# Shaping a minibinder against an NlpC/P60 domain

The surface this binder covers belongs to an NlpC/P60 domain-containing protein from Alphaproteobacteria. It runs across strands and loops onto a helix, mixing histidine, tryptophan and phenylalanine rings with positively charged arginines.

Target sequence: MRREIVKRARAWLGTPYLAGASQRGVATDCAGLIEGLARELNLACPSRSCLSGGLLEAVQSVLLAGEHPFAGDVILLAQTPGGEPVHAGLMVSPDRFIHAHWTAGVVENRYGRWFQARTCGVFIWPETPQSTTPVLQEI

Starting minibinder: DEIIELLEDDFKKMTKIELFKLSDDLDELNVKLKKEGVDKEITEKIEKIIFYIQDNFLPLRPQ

In silico complex, binder last:
Amino acid sequence: MRREIVKRARAWLGTPYLAGASQRGVATDCAGLIEGLARELNLACPSRSCLSGGLLEAVQSVLLAGEHPFAGDVILLAQTPGGEPVHAGLMVSPDRFIHAHWTAGVVENRYGRWFQARTCGVFIWPETPQSTTPVLQEI
Amino acid sequence: DEIIELLEDDFKKMTKIELFKLSDDLDELNVKLKKEGVDKEITEKIEKIIFYIQDNFLPLRPQ
Repeated sequence: MRREIVKRARAWLGTPYLAGASQRGVATDCAGLIEGLARELNLACPSRSCLSGGLLEAVQSVLLAGEHPFAGDVILLAQTPGGEPVHAGLMVSPDRFIHAHWTAGVVENRYGRWFQARTCGVFIWPETPQSTTPVLQEI
Repeated sequence: DEIIELLEDDFKKMTKIELFKLSDDLDELNVKLKKEGVDKEITEKIEKIIFYIQDNFLPLRPQ
């Protein structure tokens, strides 16, 4: 599942930025990228109230809190270290993530110290296995 | 600091996509340099350039 999330996220690369949008290849904002991925992959979708604000609340209402960013996880970012979340991204590897930047559109960047210092939280799609793979009936 | 002043006009001429790529390339370079044990003064200067670009040209929200 995580590999499919990453593959789909990369299909959004180059999508222009437009506040309130969520349409791959046409227009999106940071929340719209996350919402669009959930919609396309039939994942637990953050609240449609993304247009009404509350990015942290929308993500917390649907996704599971994590400690370390793995591929496929959602991260929330602040403008300054310790600030409130204003931006969201999707991890594609331990050191890279995809996000819709307001001037650059959807881009993939290194998850370097500038972004790490501004990370407010890591969030896990409920559909991605944590440590529960025994359920796949290996016995 | 003086290196940043010399590059400021060049940064202003670059697109945001180009600036993201430059920032990424510098970060990747610094990882390699740290692994090779290069003088920390050098890698710290490169990190200051990365942070300057991201703080002043690539903010997450409109300023």

The binder has 63 residues, so every higher residue number below belongs to the target. Binder helix 2 lies along the target's strands, helix 3 meets the target helix bearing W114, and the tail loop passes Q79 and W102.

All structures and outcomes here are a model's in silico predictions, not measurements. Each candidate adds substitutions to the reference, the best design so far, and they are carried forward only if it ranks better.

## The strand face and the tail loop

What does F20N+Q54M+R61K do to the starting design? It ranks about the same, so the reference stays. Binder F20 rests against H99, H101, A104, V107 and N109, whereas asparagine offers just a hydrogen bond to N109. M54 still meets W114 and F115, and K61 stays on V86 but loses the backbone bond to Q79. New contacts elsewhere, including a salt bridge from binder E28 to R96, may offset the missing ring.

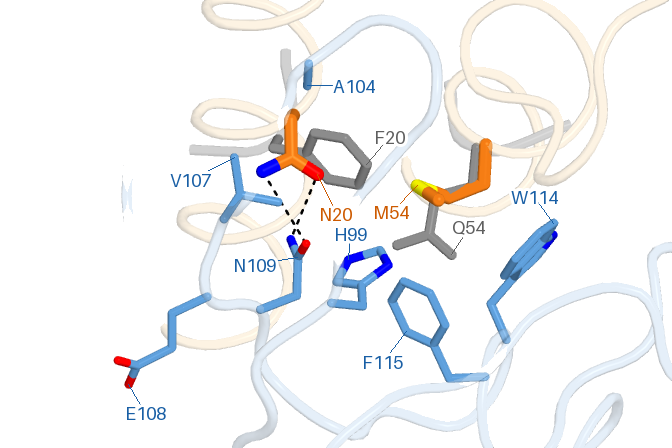
F20N and Q54M near target H99, V107, N109, W114 and F115, with old side chains gray, new ones orange and target residues blue. The close-ups each come from a single predicted structure, whose polar contacts are dashed; the description keeps to bonds found in a majority of the models.

How about keeping a ring, in F20Y+D55L? This candidate ranks worse. The model cannot place it reliably, so there are no new contacts to read. Tyrosine adds a hydroxyl at the strand face, while leucine cannot reproduce binder D55's hydrogen bond to W114 or its salt bridge with R118. Either substitution could be responsible.

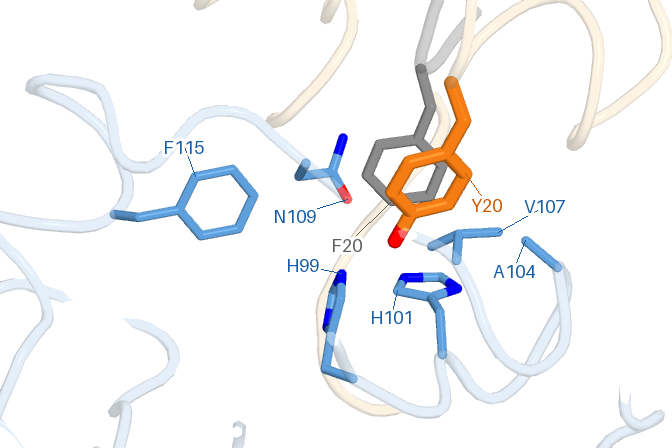
F20Y beside target H99, H101, A104, V107 and N109.

What happens when aromatic rings on both helices are replaced, in F20Q+F51L? Predicted affinity falls. Q20 touches V107 and hydrogen bonds to N109 but leaves the histidines and A104. L51 keeps W114 and loses R113, against which the phenylalanine also lay. Reduced packing on either helix could account for the result.

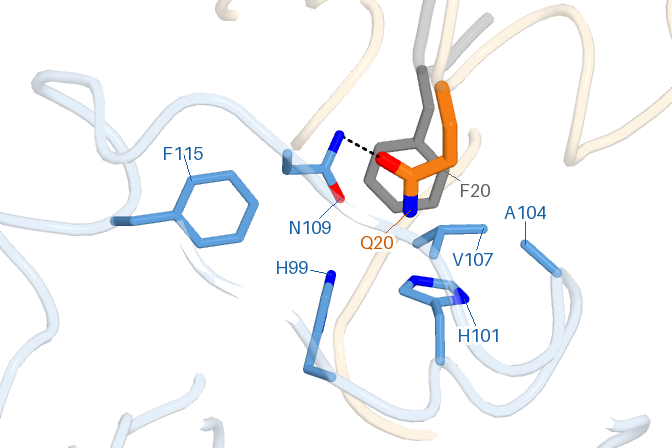
F20Q among target H99, H101, V107 and N109.

Where does F20N+P59L+P62Y land? It ranks worse than the reference. N20 again bonds to N109. In the tail, L59 touches Q79 but lacks P59's backbone hydrogen bonds to H101 and W102, and Y62 loses P62's hold on W102. Since F20N was tolerated in other company, suspicion falls on the tail, where rigid prolines may help position the backbone.

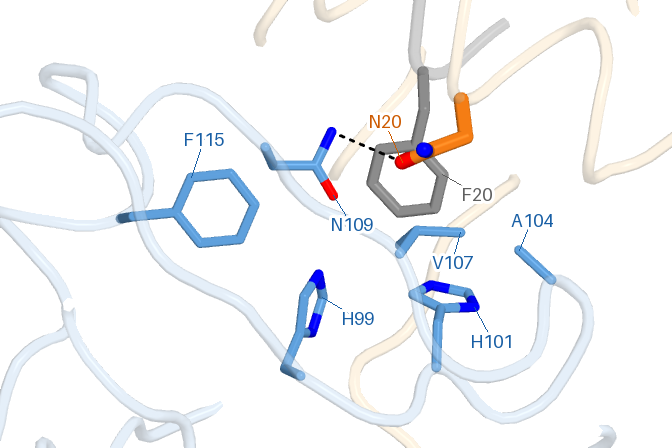
F20N facing target H99, H101, A104 and N109.

How does E28D+P62W fare? The modelled interaction gets weaker. D28 forms a salt bridge with R110, which E28 only leaned on, but binder D27 loses its own bridge to that arginine. W62 still touches W102, while binder L60 stops packing against Q79. The new charge pair seems to replace an existing one rather than add to it.

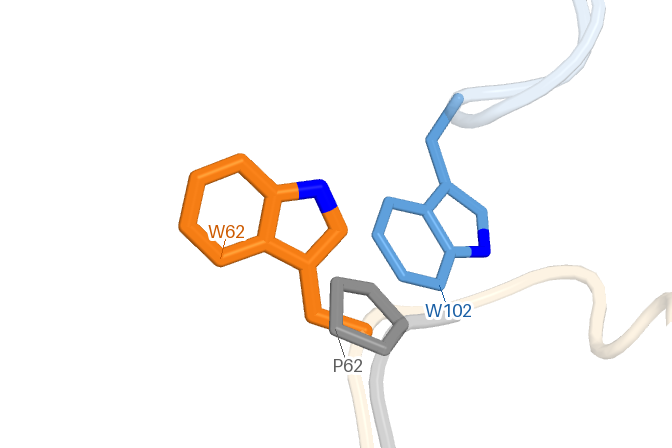
P62W next to target W102.

## Around R110 and the target helix

What follows from V31T+Q54H? Predicted affinity rises, and this candidate becomes the reference. V31 only grazes R110, whereas the similarly sized threonine has a hydroxyl and hydrogen bonds to it. H54 retains contact with W114 and F115, and its flat ring may suit these aromatic neighbours. Some helix 2 contacts lapse, including D24's bond to N109, and neither substitution can be credited alone.

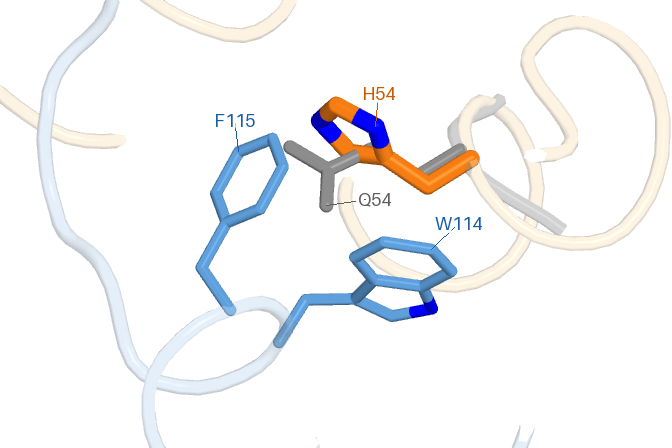
Q54H against target W114 and F115.

Which way does H54Y+D55L move the new reference? The pair is predicted to destabilize the complex. Y54 meets the same rings as histidine. L55 lies against W114 but gives up the hydrogen bond to it and the salt bridge with R118. Losing those polar links is a plausible cause, even though binder F20, D24 and R61 gain contacts.

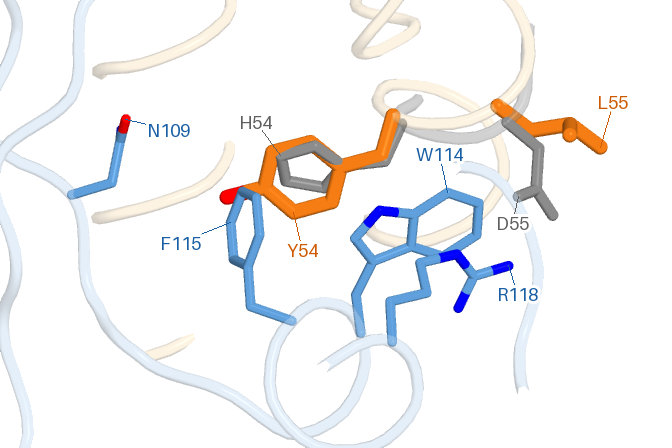
H54Y and D55L with target N109, W114, F115 and R118.

And if two acids on helix 3 change together, in E47K+D55L? The candidate ranks worse. E47's salt bridge with R113 gives way to a lysine near that positive charge, and L55 hardly reaches W114 or R118. The target's arginines appear to prefer acidic partners along this helix.

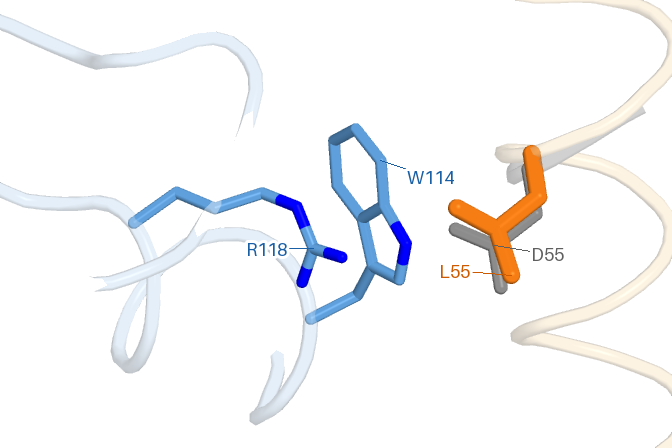
D55L near target W114 and R118.

What is the effect of K34M+F51I+L60K? Predicted affinity falls sharply, and the model finds no dependable binding arrangement. Methionine removes a positive charge near R113, but isoleucine removes the ring that lay against R113 and W114. Lysine puts a charge where L60 nestled against H87 and W114. Burying a charge is usually costly, though these effects cannot be separated here.

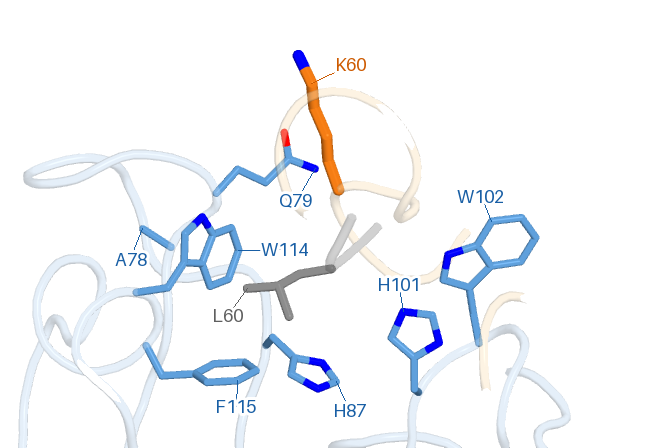
L60K amid target Q79, H87, H101, W102 and W114.

How does D27Y+K45Q compare? It ranks better and takes over as the reference. Y27 gives up the salt bridge with R110 but lies against both R110 and G112. Binder E28 now pairs with that arginine and D24 regains its bond to N109, although the D24–R96 and T31–R110 links disappear. Position 45 has no lasting target contact before or after, so tyrosine is the likelier contributor, though it is not tested alone.

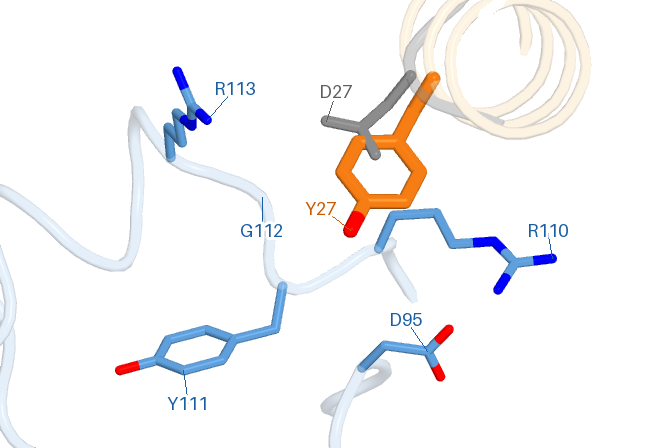
D27Y alongside target R110, Y111, G112 and R113.

## The target loops at W102 and Q79

What comes of K16Y+H54Y+P59S? The modelled interaction gets much weaker. Y16 still touches T103, Y54 keeps its aromatic neighbours and adds a bond to N109, and S59 preserves the backbone bonds to H101 and W102. Binder E28 loses its bridge to R110, but other contacts form, so the contacts do not explain so large a drop. A more flexible tail is one possibility.

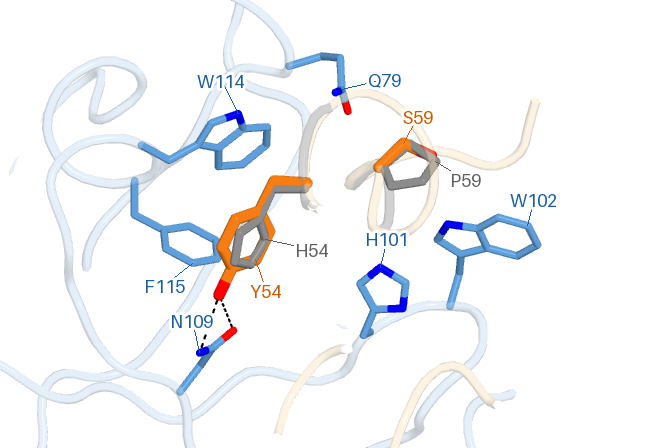
P59S and H54Y with target H101, W102, N109, W114 and F115.

Does K16A+L33F shift the prediction? Predicted affinity is essentially unchanged, and neither substitution is kept. A16 touches T103, as lysine did, and also A104, while position 33 makes no persistent contact with the target. A long, charged side chain seems unnecessary at position 16.

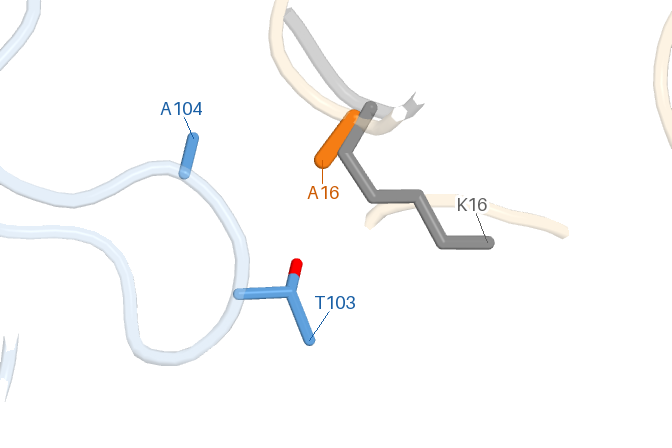
K16A beside target T103 and A104.

What about a pair of asparagines, F20N+L60N? This candidate ranks far worse, with no trustworthy placement on the target. In the reference, L60 sits among L77, H87 and W114, surroundings that a small polar amide probably fills poorly. F20N was tolerated once, which points toward position 60 or the combined loss of both hydrophobic side chains.

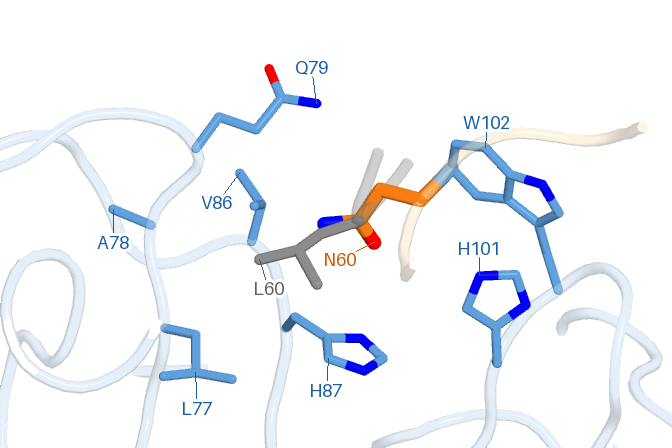
L60N among target L77, Q79, V86 and H87.

And a pair of threonines, F20T+R61T? Predicted affinity falls steeply. Of F20's partners, T20 retains only V107, and binder D24 loses its bond to N109. T61 keeps both the contact with V86 and the backbone bond to Q79. The losses thus cluster on the strand face, and new contacts between binder L58 and H101 apparently do not make up for them.

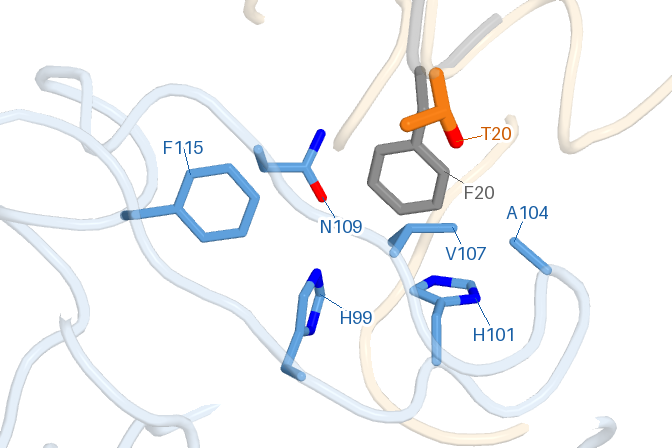
F20T facing target H99, H101, V107 and N109.

Where does E2P+K16A+R61T leave the design? It is predicted to stabilize the complex greatly, and all three substitutions enter the reference. P2 has no stable target contact, A16 adds A104 to T103, and T61 stays on V86 without the backbone bond to Q79. These small shifts do not explain the gain. Removing positive charges might suit an arginine-bearing surface, but K16A and R61T have each appeared without a gain, so the credit belongs to the combination.

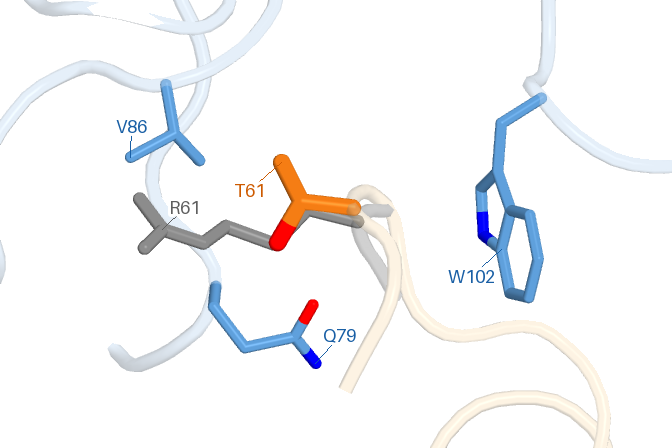
R61T near target Q79, V86 and W102.

## The strand around N109

How does the target receive F20D+T61N? The modelled interaction gets weaker. D20 touches V107 and bonds to N109 but abandons H99, H101 and A104, while N61 stays on V86. Binder Y27, E28 and T31 gain polar contacts, which seem insufficient to repay the exchange of a broad ring for a small charged group.

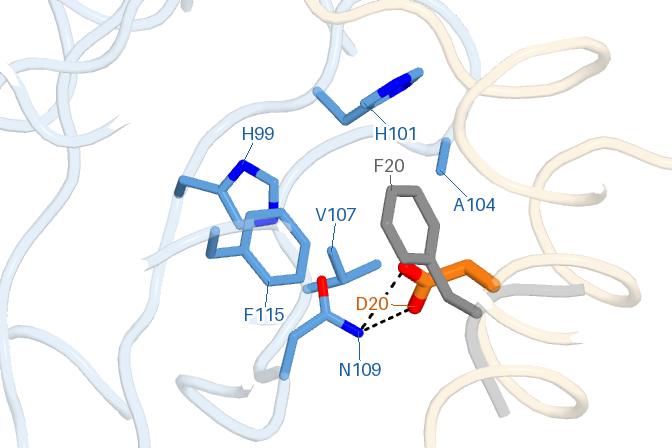
F20D with target H99, H101, A104, V107 and N109.

What does L6E+D24N change? The ranking holds about level, so the reference stands. N24 keeps aspartate's hydrogen bonds to N109 and the R110 backbone and adds one to the E108 backbone, consistent with an amide's ability to donate as well as accept. Position 6 does not engage the target steadily in either form.

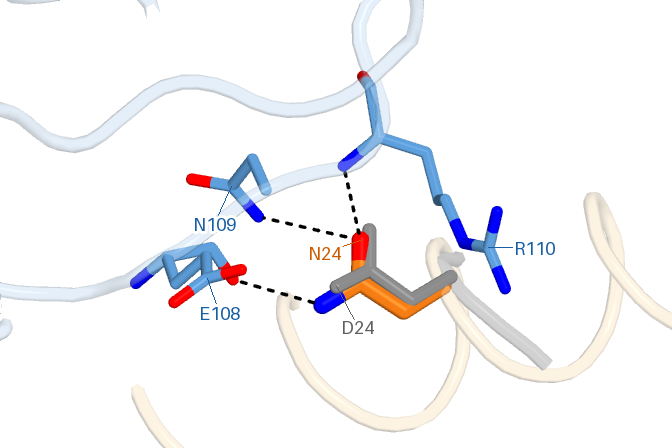
D24N beside target E108, N109 and R110.

What results from F20Q+P59Y+P62I? It ranks far worse, and the model cannot settle on how it would sit. The candidate removes the ring from the strand face along with both prolines near W102. Loss of packing and tail shape together is a reasonable guess, but no contacts are available to confirm it.

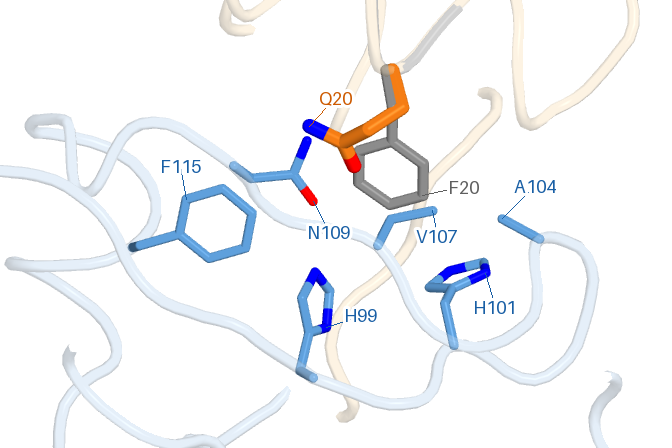
F20Q laid onto the reference's pose, near target H99, H101, V107 and N109.

How does I17L+D24N turn out? Predicted affinity stays about where it is, and the reference is retained. L17 touches A104 just as isoleucine does, and N24 again adds a bond to the E108 backbone. An extra hydrogen bond need not bring a net gain, since polar groups give up water to form it.

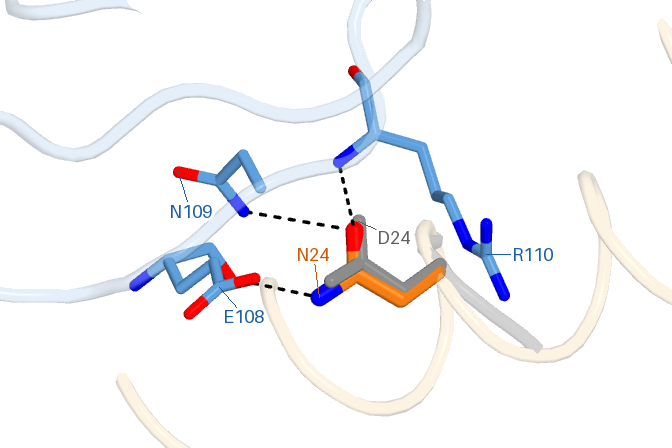
D24N along target residues E108, N109 and R110.

## The whole interface

The best design overall comes from the E2P+K16A+R61T candidate. It carries E2P+K16A+D27Y+V31T+K45Q+Q54H+R61T relative to the start and ranks far better, with a confidently modelled interface.

Final sequence: DPIIELLEDDFKKMTAIELFKLSDDLYELNTKLKKEGVDKEITEQIEKIIFYIHDNFLPLTPQ

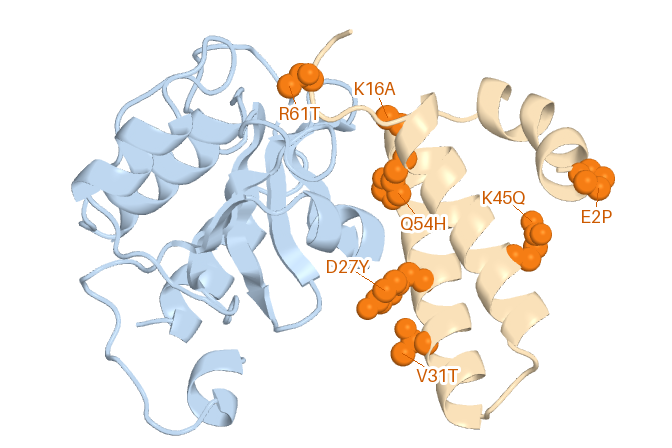
The final complex, with the target pale blue, the binder pale orange and side chains that differ from the start as orange spheres.

On binder helix 2, the predictions favor phenylalanine at position 20, spanning target H99, H101, A104, V107 and N109. No candidate replacing it ranks better, although one with asparagine holds level. Position 24 takes aspartate or asparagine for hydrogen bonding, while Y27 and E28 offer R110 a ring and an opposite charge. Alanine suffices at 16, and isoleucine or leucine fits at 17.

On helix 3, they favor acids at 47 and 55, facing target R113 and R118, with F51 and H54 against W114. In the tail, they favor a hydrophobic L60 against H87 and W114, prolines at 59 and 62 near W102, and threonine at 61 as part of the final combination.

The predictions argue against a polar or charged residue at 60, leucine at 55, a positive charge at 47, and replacing the rings at 20 and 51 or the tail prolines. Because every candidate combines substitutions, each of these preferences is an inference, firmest where it recurs in different combinations.